Substitutions in an antibody Fv directed at PqqD

A proline at the start of a helix marks this site on PqqD, the pyrroloquinoline quinone biosynthesis peptide chaperone of an unclassified Alteromonas.

Target sequence: MSCREVLMTMSNSQDSVSDNVTGSGLTQELTQELSQKLAKAPKLNRLFRLQFEKAQDCHVLLFPEGMIKLNPSAAEILTRVDGVKTQQEICDELRVAFPDAPEDLDEDVKAFLLHAEEKKWVVYVE

Starting Fv: VH: EVQLVESGGGLVQPGGSLRLSCAASGFKFSFYDMNWVRQAPGKGLEWVSYIDSLTGYTYYADSVKGRFTISRDNAKNSLYLQMNSLRAEDTAVYYCARASDYSDLFLFFISAEYWGQGTLVTVSS VL: DIVMTQSPLSLPVTPGEPASISCRSSQSLPERVPNTTPDWYLQKPGQSPQLLIYLISDRASGVPDRFSGSGSGTDFTLKISRVEAEDVGVYYCMQNYSPPTFGQGTRLEIK

In silico complex, binder last:
Amino acid sequence: MSCREVLMTMSNSQDSVSDNVTGSGLTQELTQELSQKLAKAPKLNRLFRLQFEKAQDCHVLLFPEGMIKLNPSAAEILTRVDGVKTQQEICDELRVAFPDAPEDLDEDVKAFLLHAEEKKWVVYVE
Amino acid sequence: EVQLVESGGGLVQPGGSLRLSCAASGFKFSFYDMNWVRQAPGKGLEWVSYIDSLTGYTYYADSVKGRFTISRDNAKNSLYLQMNSLRAEDTAVYYCARASDYSDLFLFFISAEYWGQGTLVTVSS
Amino acid sequence: DIVMTQSPLSLPVTPGEPASISCRSSQSLPERVPNTTPDWYLQKPGQSPQLLIYLISDRASGVPDRFSGSGSGTDFTLKISRVEAEDVGVYYCMQNYSPPTFGQGTRLEIK
């Protein structure tokens, strides 16, 4: 399952959870937790270092066991990951930097950051 | 029903130009990195060019760098290859190819799962 | 650029027998991390290439389990446990750790 498909599945689950809660309950708590995570800022995991590699003409993510070559999209997202900017702020910067970016840029960034968190490339700060 | 349909191939003299098109359907074109790969008659596969879905950044094989330009139009679901200063060694079937879903979303160049039927470019005096 | 060298270049096989295709890279390639490579492609007669194996050993959708990939470092292998008539075509390995490069191809034929 691609990162985009995982994000769509999470969105559908959130939509279906919102209908049947009066006052307080599990659905309301889950919605608040997801909203709180989206407001948080991602930060590069301290085990990784983002670096431009001249020989490959691309950015790499260095870690003790090796390196990960990044495509231009991943590089532009990760260079903006600083523990301060939220996911939406990163998207906003990318739309300014790349005005021809696709309409669904926000979905791509969310899918990437979900994947990066799963791989432990990034962590979220409060 | 992913479909990729190349067009624009033909006969051209050395030093000439052609513009190839690839019409995409059956998937959300803007989500995917795209590639051109070519195959000279009776020969093997050679990667030509790549374009990133979000940034539009491009990469080229050394053999075509400075002569070929890859571009995309997400509103038209179309990929293009402008080929200038054509040489006899550019004679090939040109395929557009879509990255697979099997690889990580934003990693450098990924497996090409879907290919068009190809369009023939012949560069001959 | 990383050169991918395939052997054999021509491979006649009796139906039902196994086949093995070797691919050697000019530089060591990473294993099973992001950027893991190579891929294997099959081009059947008169058709466009199709992906068989990605990330060294993972089968693409719809590829029978008689196809398997393995290897590490500079040495990689595609195996077909029992060749069938539909397996005829040219097999290419490809690395994508650097600018992508393909092997020369191995033409598999039924003898």

Every structure and effect described here is computed, not measured. Binder residues carry H: or L: for the heavy or light chain, target residues have no prefix, and numbering is sequential along each chain. Each trial is made from and compared with the template, the best design so far.

1. Q: What is the expected affinity change for L:R32N? A: An increase, and the variant becomes the template. Neither side chain touches the target steadily. Elsewhere, H:Tyr50 settles against Pro72 and the H:Leu54 backbone gains a hydrogen bond to Ser73, but no contact at the substituted position explains the gain.

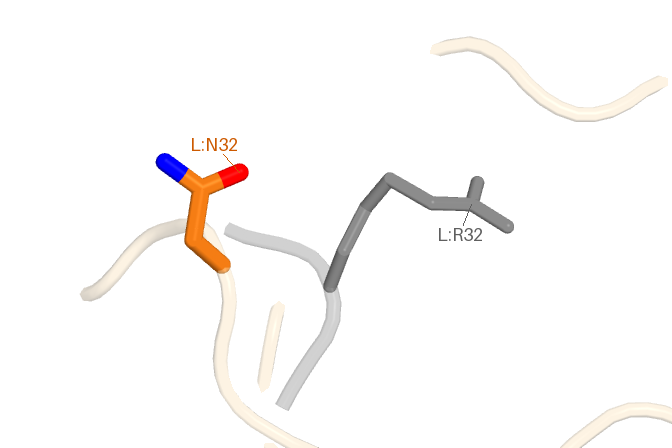
L:R32N, with the old side chain gray and the new one orange; target residues, blue in close-ups, are too distant to appear here. Only one of the repeated predictions is pictured each time, with dashes for its possible hydrogen bonds; a bond that most other predictions lack is treated as absent in the text.

2. Q: In which direction does H:T55Y move predicted binding? A: Sharply downward. H:Thr55 in CDR-H2 nestles against Pro72, Glu76 and Phe98, whereas the tyrosine variant cannot be placed reliably on the target. The ring is probably too large for the space that threonine fills.

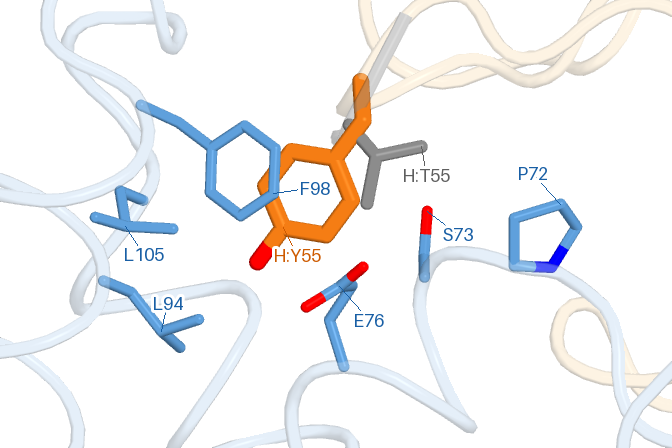
H:T55Y among target Pro72, Ser73, Glu76 and Phe98.

3. Q: What is the call on H:F106Y: keep, cut or indifferent? A: Indifferent; predicted binding is about flat, and the template stands. H:Phe106 in CDR-H3 lies against Arg4, Phe112 and His115. Tyrosine retains Phe112 and hydrogen-bonds to Asp108 and, backbone to backbone, to Asn71. These polar gains may simply offset the lost packing.

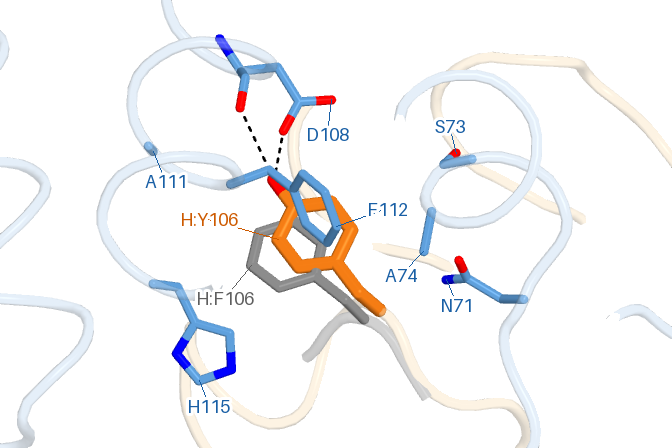
H:F106Y with target Asn71, Asp108, Phe112 and His115.

4. Q: Is H:Y59L predicted to bind better or worse than the template? A: Far worse. H:Tyr59 rests on Asp57 and hydrogen-bonds to its backbone. Leucine, shorter and without a hydroxyl, finds no lasting contact. H:Asp52 also loses its bond to the Ser73 backbone, suggesting a disturbance across CDR-H2.

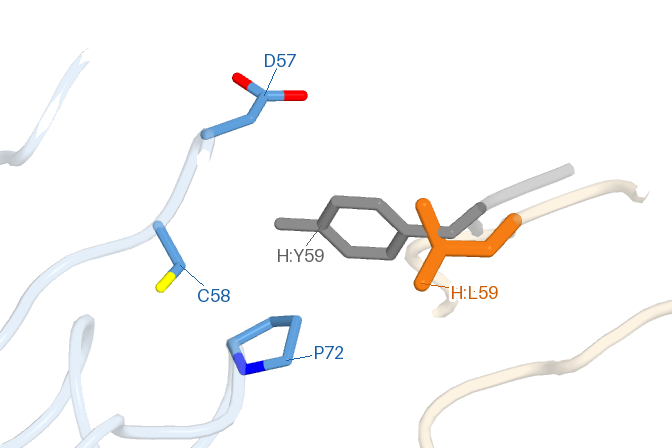
H:Y59L beside target Asp57, Cys58 and Pro72.

5. Q: What consequence does H:D33W have for modelled binding? A: It becomes much weaker. H:Asp33 hydrogen-bonds to Asn71, while tryptophan presses against Asn71 and Pro72. Despite new hydrogen bonds elsewhere, H:Tyr50 loses Pro72 and H:Tyr59 its bond to Asp57, so the indole probably crowds this patch.

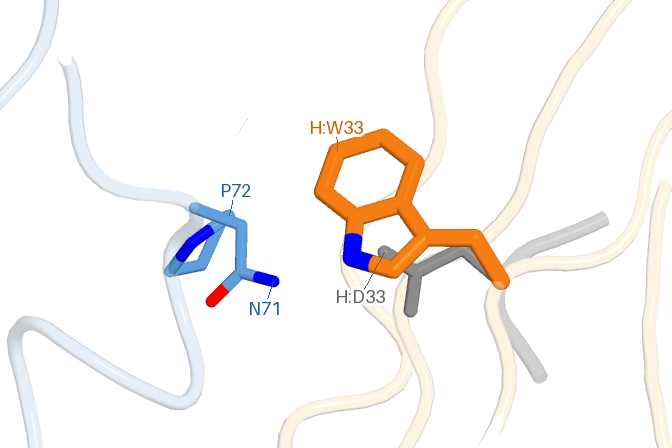
H:D33W next to target Asn71 and Pro72.

6. Q: What affinity change is expected for H:F106P? A: A decrease. Proline still meets Phe112 but gives up Arg4 and His115, and a new salt bridge from H:Asp104 to Lys119 does not compensate. Since tyrosine is tolerated, the position seems to prefer an aromatic ring, though proline may also strain the loop.

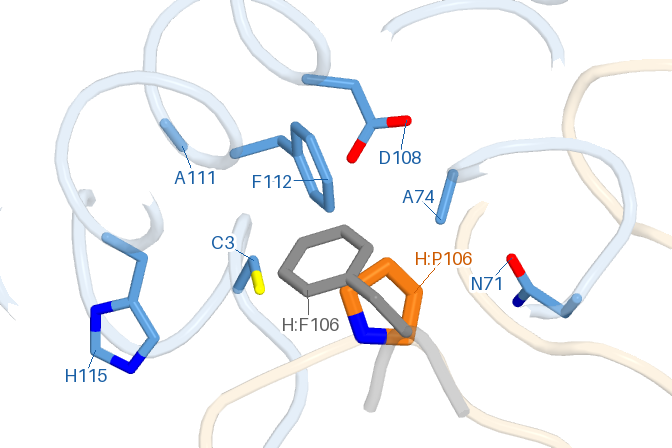
H:F106P with target Asn71, Phe112 and His115.

7. Q: Which way does predicted binding go with H:Y32D/L:N35L? A: Steeply downward. H:Tyr32 hydrogen-bonds to Ser2 and L:Asn35 to the Lys69 backbone, and neither replacement holds a steady contact. A leucine side chain cannot bond as an amide does, which may matter, but the paired substitutions cannot be judged separately.

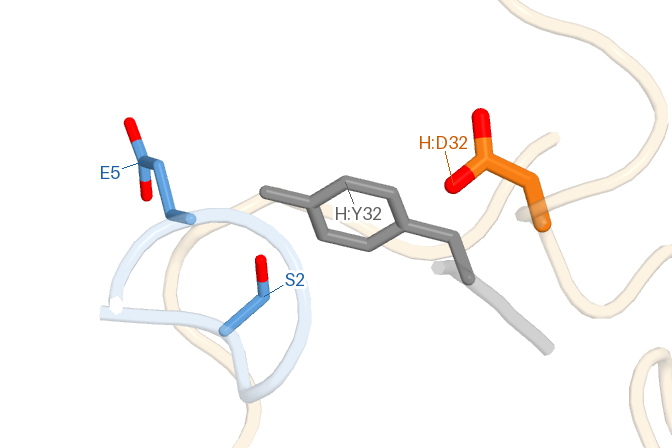
H:Y32D near target Ser2 and Glu5.

8. Q: Keep, cut or indifferent for H:F31N/H:Y57K? A: Indifferent; expected affinity hardly moves, and neither is carried forward. H:Asn31 retains the backbone bond to Arg4 and trades packing against Arg4, Met8 and Asp104 for a hydrogen bond to Asp104. H:Lys57 stays on Pro72, exchanging Phe98 and Glu76 for a salt bridge to Asp57. Gains and losses may cancel.

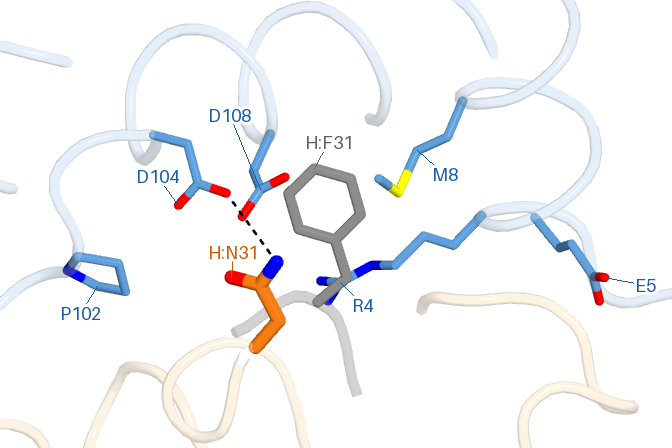
H:F31N with target Arg4, Met8, Asp104 and Asp108.

9. Q: Does H:D52G/H:D101S leave predicted binding better or worse? A: Far worse, with no dependable model of the complex. In the template, H:Asp52 sits against Pro72 and hydrogen-bonds to the backbone and side chain of Ser73, while H:Asp101 touches Ser2. Aspartate suits the exposed amides at a helix start, making H:D52G the likelier cause, though it is not isolated.

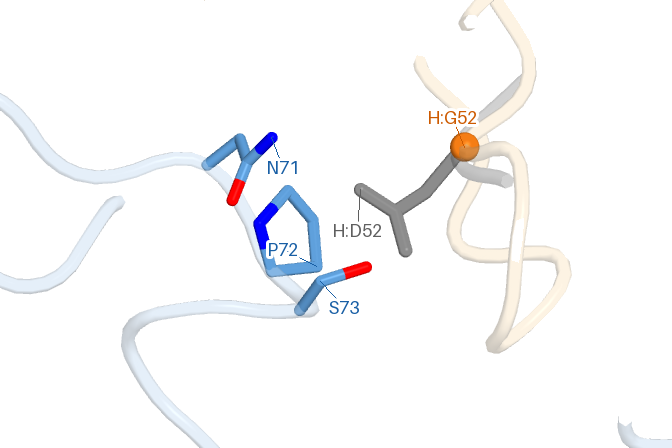
H:D52G with target Asn71, Pro72 and Ser73, the variant superimposed on the earlier pose.

10. Q: What does L:P34L do to computed binding? A: It strengthens it, and this variant becomes the template. L:Pro34 only grazes Ile68. Leucine reaches Phe63 and forms a backbone-to-backbone hydrogen bond with Met67. Its hydrophobic side chain and backbone NH, which proline lacks, plausibly suit this strand edge well enough to outweigh some lost heavy-chain contacts.

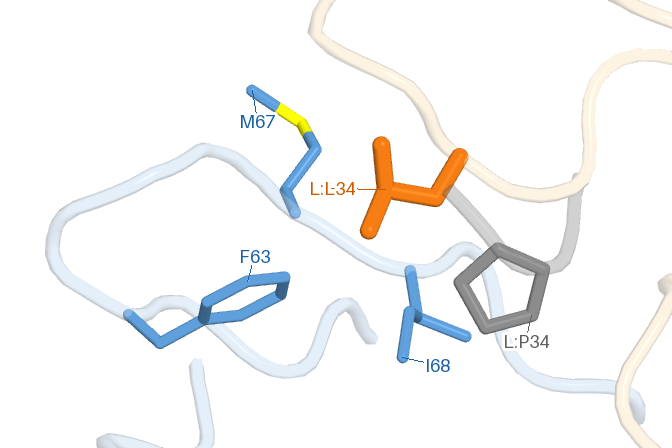
L:P34L with target Phe63, Met67 and Ile68, the old binder superimposed on the new pose.

11. Q: What is the expected affinity change for H:L107G? A: None to speak of, so leucine stays. H:Leu107 leans on Leu70, whereas glycine merely brushes Lys69, Leu70 and Asn71. Neighbouring H:Phe106 picks up Trp121, which may cover a small loss.

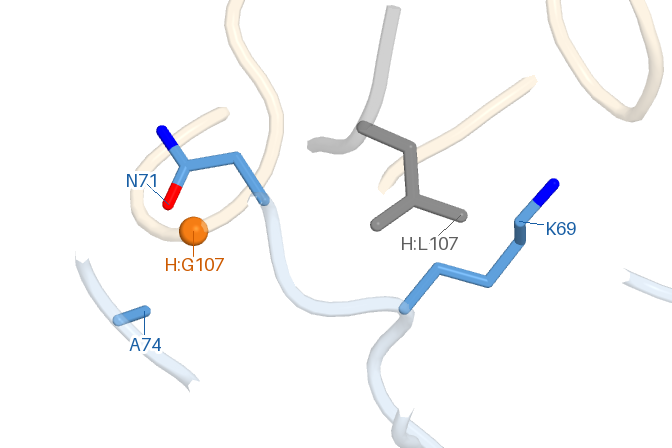
H:L107G with target Lys69, Asn71 and Ala74, the old binder overlaid on the new pose.

12. Q: In which direction does H:F31E shift modelled binding? A: Downward. The contacts of H:Phe31 with Arg4, Met8 and Asp104 give way to a carboxylate close to Asp104 and Asp108. Repulsion from this acidic patch is the likely reason.

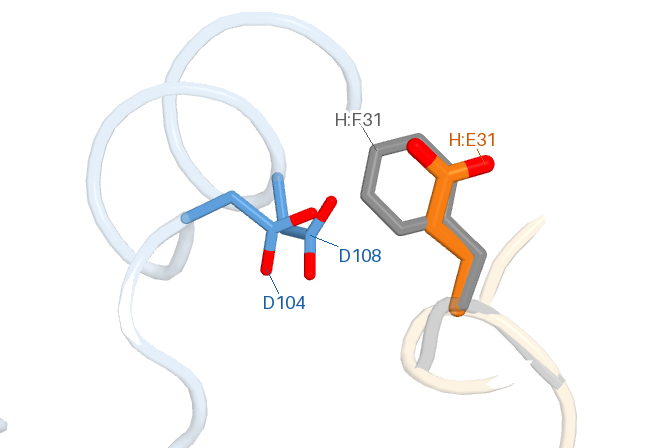
H:F31E with target Asp104 and Asp108, the old binder overlaid on the new pose.

13. Q: What is the call on H:Y32R/L:V33S? A: Indifferent; predicted binding is roughly level, and the template stands. H:Tyr32 by now only skims Ser2, Arg4 and Glu5, and arginine finds no steady partner. L:Ser33 keeps valine's contact with Met67 but not with Lys69. Neither original side chain appears essential here.

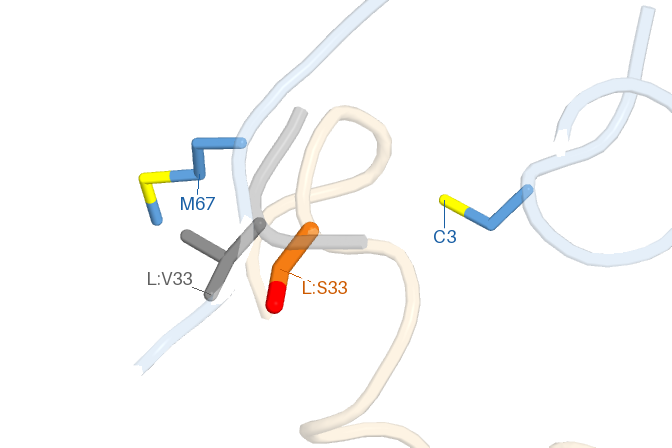
L:V33S with target Cys3 and Met67, the old binder placed on the new pose.

14. Q: Is H:L107F expected to bind better or worse than the template? A: Neither; the predictions are about equal, and leucine remains. The ring gives up Leu70 and only glances off Lys69 and Asn71. Taken with the glycine result, this suggests that size matters little at this position.

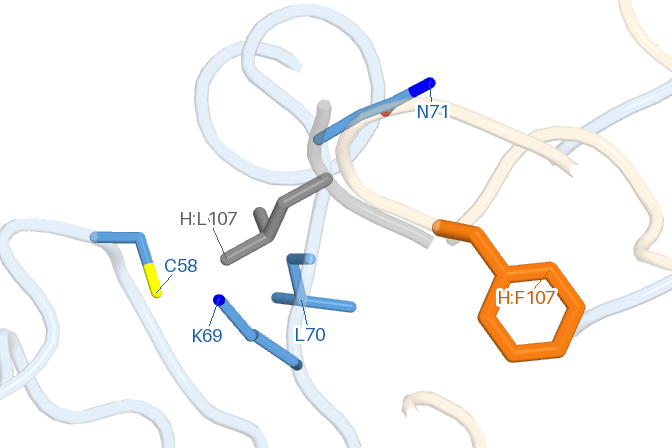
H:L107F beside target Cys58, Lys69, Leu70 and Asn71.

15. Q: What consequence does H:F31S/H:A99P have for predicted binding? A: It becomes stronger, and both substitutions are kept. H:Ser31 replaces the Arg4, Met8 and Asp104 contacts with a hydrogen bond to Asp108, and H:Lys28 gains salt bridges to Glu107 and Asp108. Neither H:Ala99 nor H:Pro99 contacts the target steadily, but proline could stiffen CDR-H3, so the credit cannot be divided.

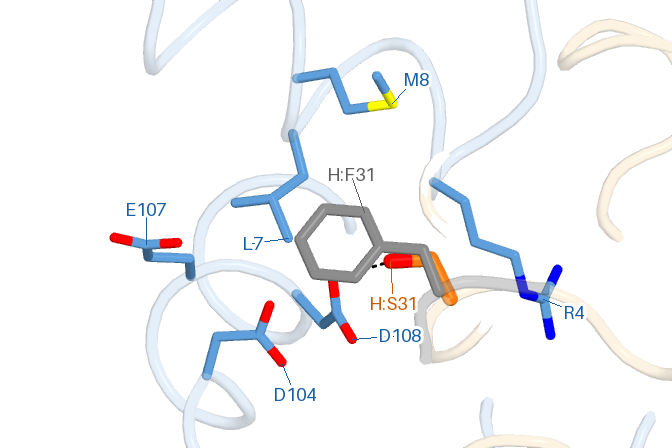
H:F31S with target Arg4, Met8, Asp104, Glu107 and Asp108.

The best design overall carries H:F31S/H:A99P/L:R32N/L:P34L and is predicted to bind far better than the start, with a confidently modelled interface.

Final Fv: VH: EVQLVESGGGLVQPGGSLRLSCAASGFKFSSYDMNWVRQAPGKGLEWVSYIDSLTGYTYYADSVKGRFTISRDNAKNSLYLQMNSLRAEDTAVYYCARPSDYSDLFLFFISAEYWGQGTLVTVSS VL: DIVMTQSPLSLPVTPGEPASISCRSSQSLPENVLNTTPDWYLQKPGQSPQLLIYLISDRASGVPDRFSGSGSGTDFTLKISRVEAEDVGVYYCMQNYSPPTFGQGTRLEIK

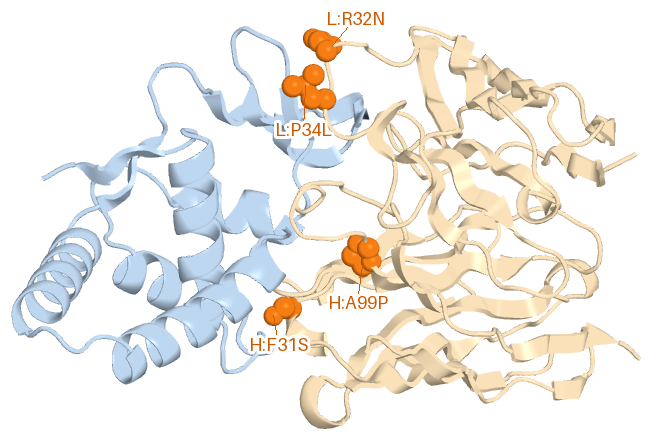
The final complex, with the target pale blue, the binder pale orange and side chains that differ from the start as orange spheres.

The predictions favor a close fit around Asn71, Pro72 and Ser73: aspartates at H:33 and H:52 for hydrogen bonds, compact H:Thr55 beside hydrophobic H:Leu54 toward Phe98, and tyrosine at H:59. They favor an aromatic residue at H:106, near Phe112, His115 and Trp121, while H:107 is permissive.

Along the strand from Met67 to Lys69, they favor backbone pairing by L:Asn32 and L:Leu34, with the leucine against Phe63, and probably a hydrogen-bonding side chain at L:35. The acidic patch of Asp104, Glu107 and Asp108 is best met by H:Lys28 and a small, neutral hydroxyl at H:31, at least alongside H:Pro99.

They disfavor bulky rings at H:33 and H:55, negative charge at H:31, leucine at H:59 and proline at H:106 or L:34.